# Designing a nanobody against a GntR family regulator

The starting design is a nanobody (VHH) for which modelling finds no reliable position on its target, a GntR family transcriptional regulator from Clostridium algidicarnis. All structures and binding outcomes here come from computation, not measurement.

Target sequence: MLDLNSDKSIYIQISDTIENEILKGNLKEDDRSPSTNEFAKIYKINPATAGKGLNILVEEEILYKKRGIGMFVAKGARDKILKKRQEAFFKETIPELIREAKMLEVKDSEIIKVIENYNGGEG

Starting nanobody: QVQLQESGGGLVQPGGSLRLSCAASGLTSTNNLMSWYRQAPGKERELVATTDYTESYTQYADSVKGRFTISRDNAKNTVSLQMNSLKPEDTAVYYCNLFAVEGGDFYHYWGQGTQVTVSS

Numbering runs sequentially along each chain rather than by an antibody scheme. Mutations are always in the nanobody, and each variant is built on and compared with the reference, the best design so far.

## The CDR3 loop

What does Y107K do in CDR3? Result: the variant ranks about the same, so the start remains the reference. Lys107 finds no lasting contact with the target.

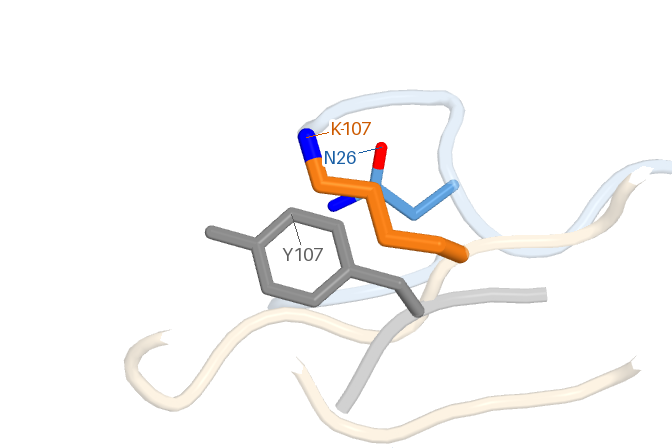
Y107K with target Asn26; close-ups show the old side chain in gray, the new in orange and target residues in blue. Here and below, any dashes link polar atoms that lie close in one sampled model; the text counts only contacts that most of the models share.

How does N97A, at the base of CDR3, fare? Result: it ranks worse and is dropped. Neither design docks reliably, so contacts cannot explain the difference.

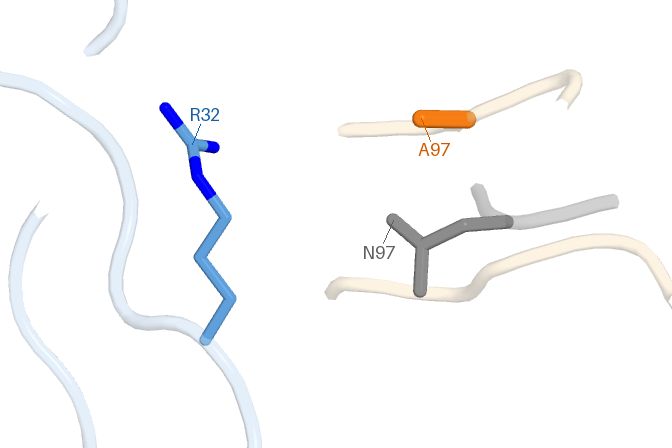
N97A with target Arg32.

What about F99D, further along the loop? Result: it is predicted to stabilize the complex greatly and becomes the reference. The nanobody now takes a defined position, with Asp99 against target Pro34. That contact hardly explains so large a gain; perhaps a small, charged side chain lets CDR3 settle where a bulky ring does not.

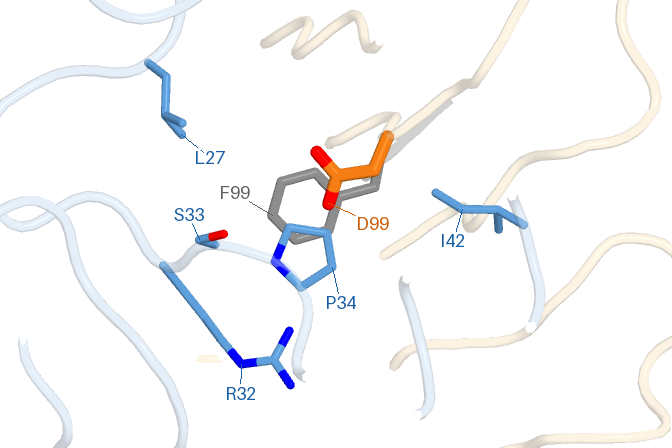
F99D with target Leu27, Arg32, Ser33, Pro34 and Ile42.

## The three loops and the target's helices

How does Y57Q + V101L + Y107K, spanning CDR2 and CDR3, compare? Result: it ranks far worse and is discarded. In the reference, Tyr57 hydrogen-bonds to target Glu38 and lies against Glu38 and Lys41. Val101 rests on target Ile42 and Tyr43, while Tyr107 grazes Glu21 and Lys24. The variant has no defined pose, and any of the three mutations could be responsible.

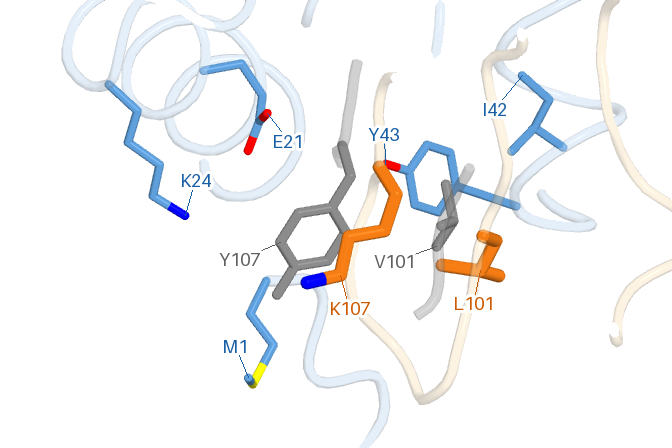
V101L and Y107K with target Met1, Glu21, Lys24, Ile42 and Tyr43.

What follows from N31W + V101F + F106K, in CDR1 and CDR3? Result: the set is predicted to destabilize the complex severely and is dropped. Asn31 normally touches target Ile42 and hydrogen-bonds to Lys44. Phe106 sits among target Thr17, Ile18, Glu21, Pro34 and Phe39, its backbone hydrogen-bonding to Thr17 and Tyr43. A charge in that largely nonpolar site could disrupt docking, as could extra bulk at 31 or 101.

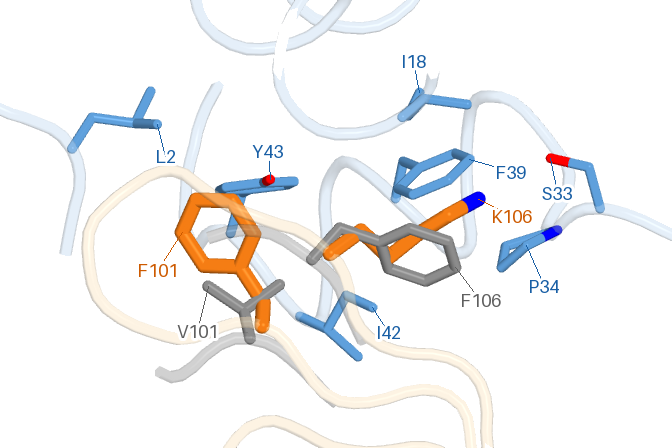
F106K and V101F, laid onto the reference pose, with target Leu2, Ile18, Ser33, Pro34, Phe39, Ile42 and Tyr43.

What is the effect of D105N in CDR3? Result: the ranking is essentially unchanged, and the reference stays. Both side chains only brush target Thr17 and Tyr43, so the negative charge here seems to matter little.

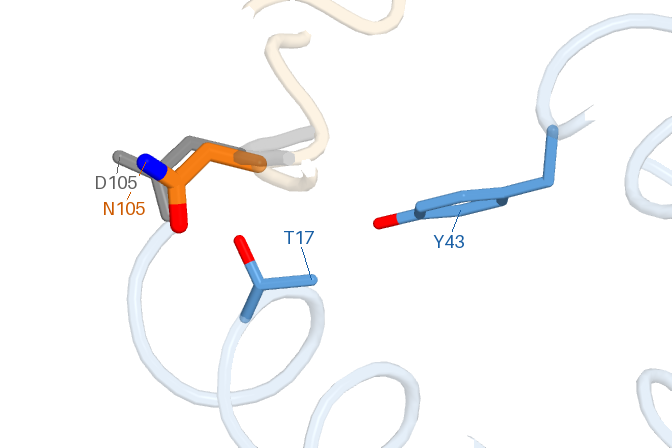
D105N with target Thr17 and Tyr43.

Where does L33F + G104M, in CDR1 and CDR3, rank? Result: far worse, so neither is kept. Leu33 fits against target Glu38 and Ile42, and the backbone of Gly104 hydrogen-bonds to target Tyr43. The variant cannot be placed reliably. Phenylalanine may crowd the helix, or methionine may prevent a backbone shape that glycine allows.

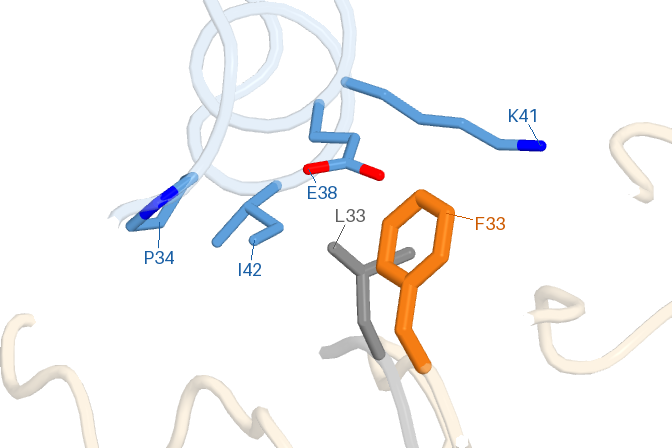
L33F with target Pro34, Glu38, Lys41 and Ile42.

How does Y107N behave alone? Result: it ranks far worse and is set aside. The defined pose disappears, although Tyr107 only skims target Glu21 and Lys24. Such light contacts do not explain the loss. The earlier tie for Y107K is no contradiction, since that reference had no settled pose to lose.

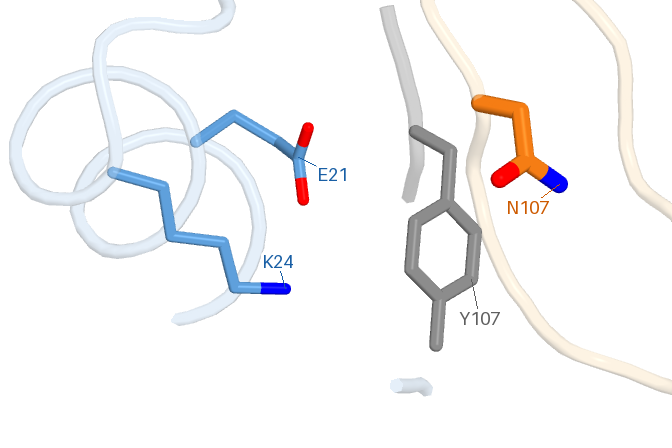
Y107N with target Glu21 and Lys24.

What happens with F106L in CDR3? Result: this mutation is predicted to destabilize the complex sharply and is not kept. Leucine is still hydrophobic, yet docking becomes uncertain. The site around target Ile18, Pro34 and Phe39 probably needs the broad, flat surface of an aromatic ring.

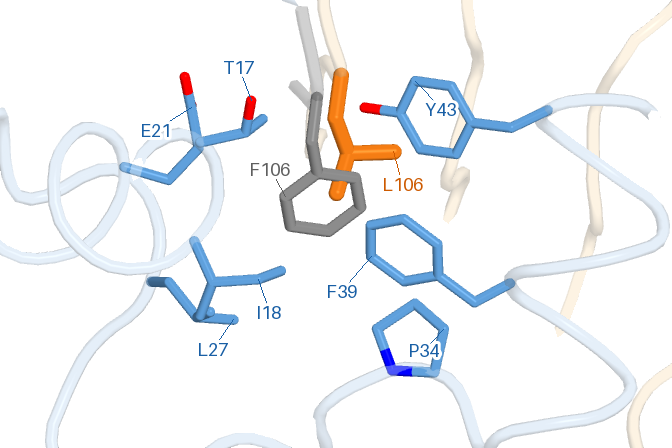
F106L with target Thr17, Ile18, Glu21, Leu27, Pro34, Phe39 and Tyr43.

And N31F, in CDR1? Result: it ranks far worse, leaving the reference in place. Phenylalanine cannot reproduce the side-chain hydrogen bond to target Lys44, and no clear pose remains. Like the variant containing N31W, this suggests that a large ring suits the spot less than a small polar group.

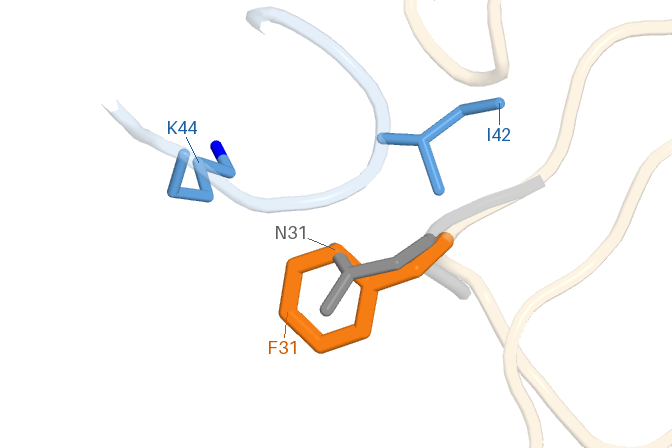
N31F with target Ile42 and Lys44.

What comes of L33F + D52G, in CDR1 and CDR2? Result: the pair ranks far worse and is discarded. Reliable docking is lost, including Leu33's fit against target Glu38 and Ile42 and Asp52's faint contact with Lys41. Both variants containing L33F fare badly, which casts suspicion on it, but neither isolates it.

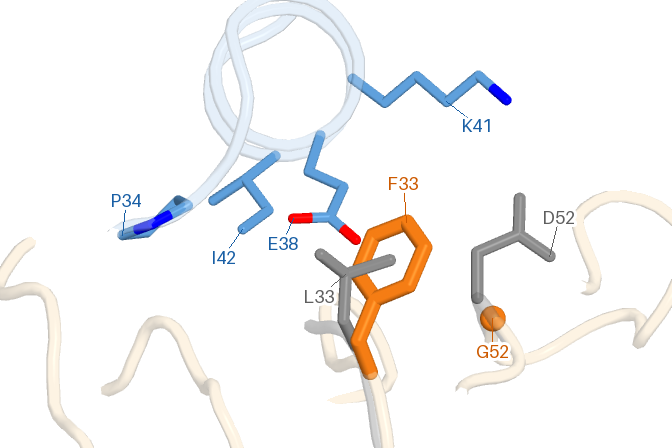
L33F and D52G with target Pro34, Glu38, Lys41 and Ile42.

How does Y57N + H108M, in CDR2 and CDR3, perform? Result: it is predicted to destabilize the complex greatly and is dropped. His108 leans on target Leu27 and makes a backbone hydrogen bond to Glu21. Asn57 may be too short to replace tyrosine at target Glu38, but with no settled pose the two effects cannot be separated.

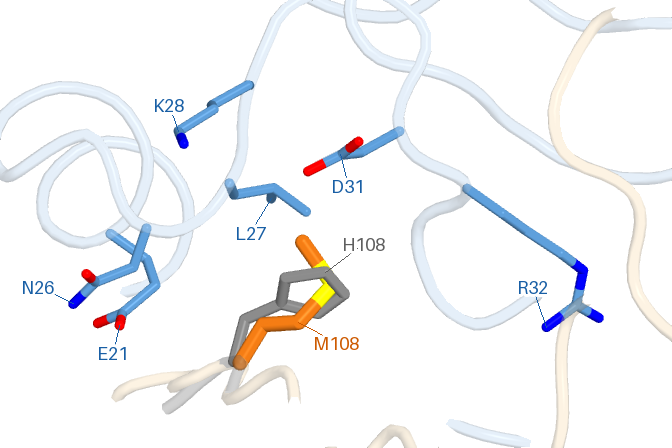
H108M, laid onto the reference pose, with target Glu21, Asn26, Leu27, Lys28, Asp31 and Arg32.

## CDR2 and the surrounding interface

What does T50I + D105S, in CDR2 and CDR3, change? Result: it ranks better and becomes the reference. Thr50 only grazes target Glu38, whereas Ile50 lightly reaches Arg32 too. Ser105 keeps the faint contacts with target Thr17 and Tyr43. Isoleucine may cover the nonpolar stems of the charged side chains better, but these small differences do not show which mutation helps.

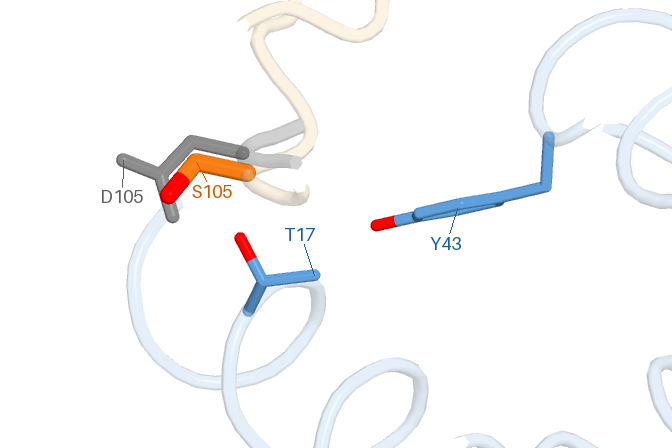
D105S with target Thr17 and Tyr43.

Where does Y57E + Y107F + H108Q stand? Result: it ranks far worse and is not carried forward. The variant lacks a dependable pose. Glu57 would put a negative charge beside target Glu38, where tyrosine makes a hydrogen bond. Repulsion is plausible, though the two CDR3 mutations may also contribute.

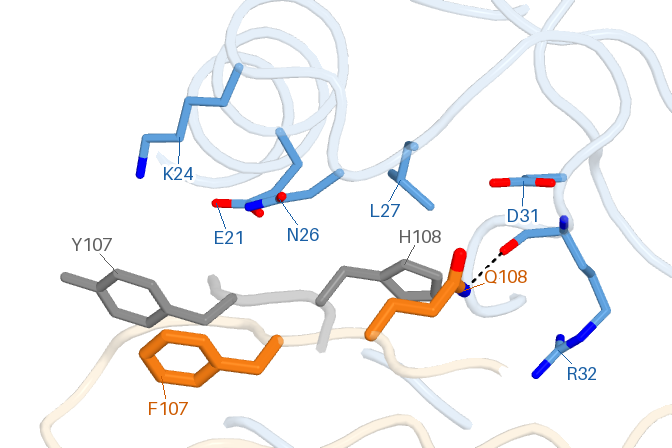
H108Q and Y107F with target Glu21, Lys24, Asn26, Leu27, Asp31 and Arg32.

What about N32D + Y57T, in CDR1 and CDR2? Result: a large predicted destabilization of the complex rules it out. Docking is again uncertain. Asn32 has only a marginal contact with target Ile42, whereas Tyr57 covers Glu38 and Lys41. Every variant replacing Tyr57 ranks far worse, suggesting that its ring and hydroxyl matter, although each carries other mutations.

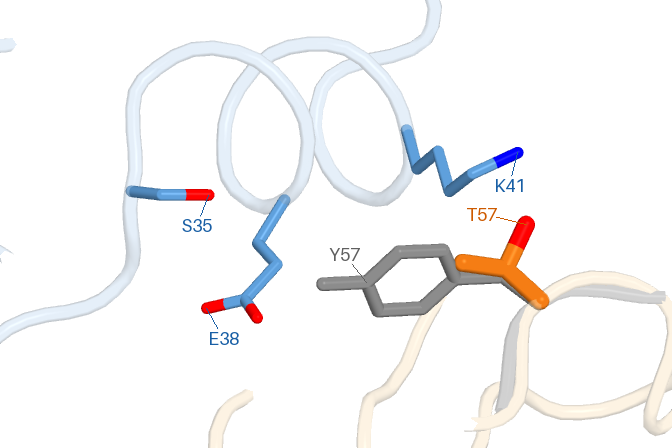
Y57T, laid onto the reference pose, with target Ser35, Glu38 and Lys41.

How does I50K + S56E, both in CDR2, fare? Result: it ranks worse, and the reference holds. Lys50 gains a salt bridge with target Glu38 but lies near the like-charged Arg32. Position 56 makes no lasting contact either way. Elsewhere, nanobody Tyr37 loses target Arg32, nanobody Glu44 loses its salt bridge to target Lys66, and Phe106 no longer packs against target Thr17. Repulsion may shift the interface enough to outweigh the new bridge.

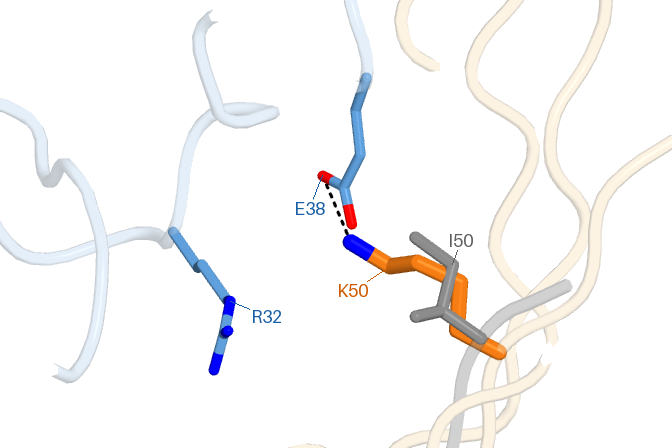
I50K with target Arg32 and Glu38.

What does T54D + F106Y + H108R, in CDR2 and CDR3, do? Result: it is predicted to stabilize the complex and becomes the reference. Tyr106 keeps the ring's contacts, except with target Ile42, and both backbone hydrogen bonds. Arg108 retains target Glu21 and Leu27, adds packing and a backbone hydrogen bond at Asn26, and hydrogen-bonds to the backbone of Arg32. Position 54 stays clear of the target, but nearby Asp52 gains a salt bridge with target Lys41, and nanobody Glu44 now touches target Asp30. Arginine's longer reach is a plausible contributor, though no mutation is tested alone.

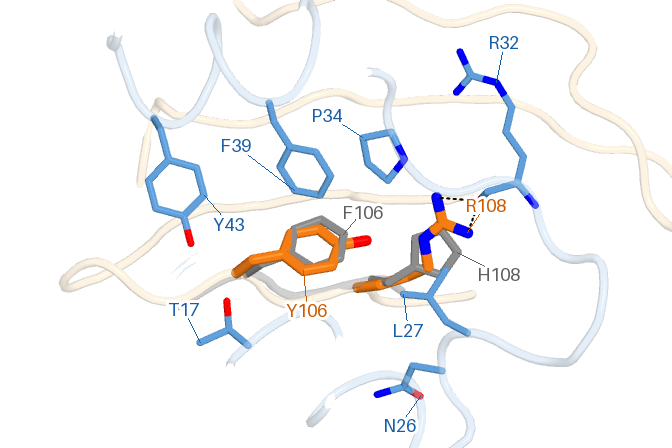
F106Y and H108R with target Thr17, Asn26, Leu27, Arg32, Pro34, Phe39 and Tyr43.

## What the target wants from a binder

The best design carries T50I + T54D + F99D + D105S + F106Y + H108R. It ranks far better than the start, and its interface is predicted with moderate confidence.

Final nanobody: QVQLQESGGGLVQPGGSLRLSCAASGLTSTNNLMSWYRQAPGKERELVAITDYDESYTQYADSVKGRFTISRDNAKNTVSLQMNSLKPEDTAVYYCNLDAVEGGSYYRYWGQGTQVTVSS

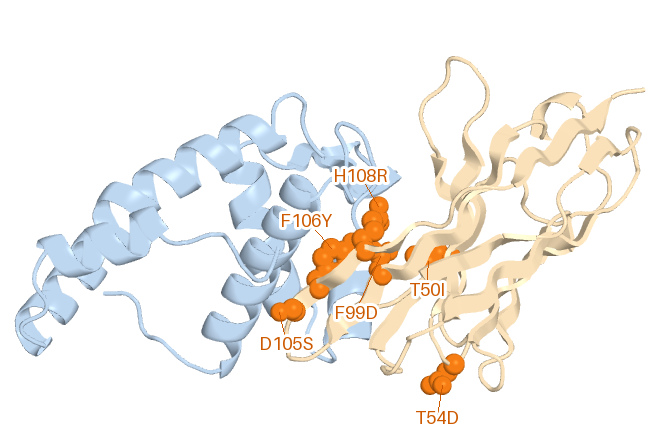
The final complex, with the target pale blue, the nanobody pale orange and side chains that differ from the start as orange spheres.

In CDR3, the predictions favor an aromatic ring at 106, among target Ile18, Pro34 and Phe39, and aspartate over phenylalanine at 99. The best design pairs these with a compact Val101 against target Ile42 and Tyr43, a flexible Gly104, and a long, hydrogen-bonding Arg108 along the target loops. Position 105 accepts the small polar residues tried.

Along the target's Glu38 to Lys44 stretch, the predictions favor a small polar Asn31 and, on less direct evidence, aliphatic Leu33, acidic Asp52 and aromatic Tyr57. The nanobody framework contributes too: Tyr37 and Leu47 lie against target Arg32, Arg45 forms a salt bridge with target Asp31, and Trp110 hydrogen-bonds to the backbone of target Asn26.

The predictions argue against large rings at 31, leucine at 106 and asparagine at 107, despite that position's light contacts. More tentatively, they disfavor extra bulk at 33, 101 or 104, replacing Tyr57, and a positive charge at 50, where attraction to target Glu38 comes with repulsion from Arg32.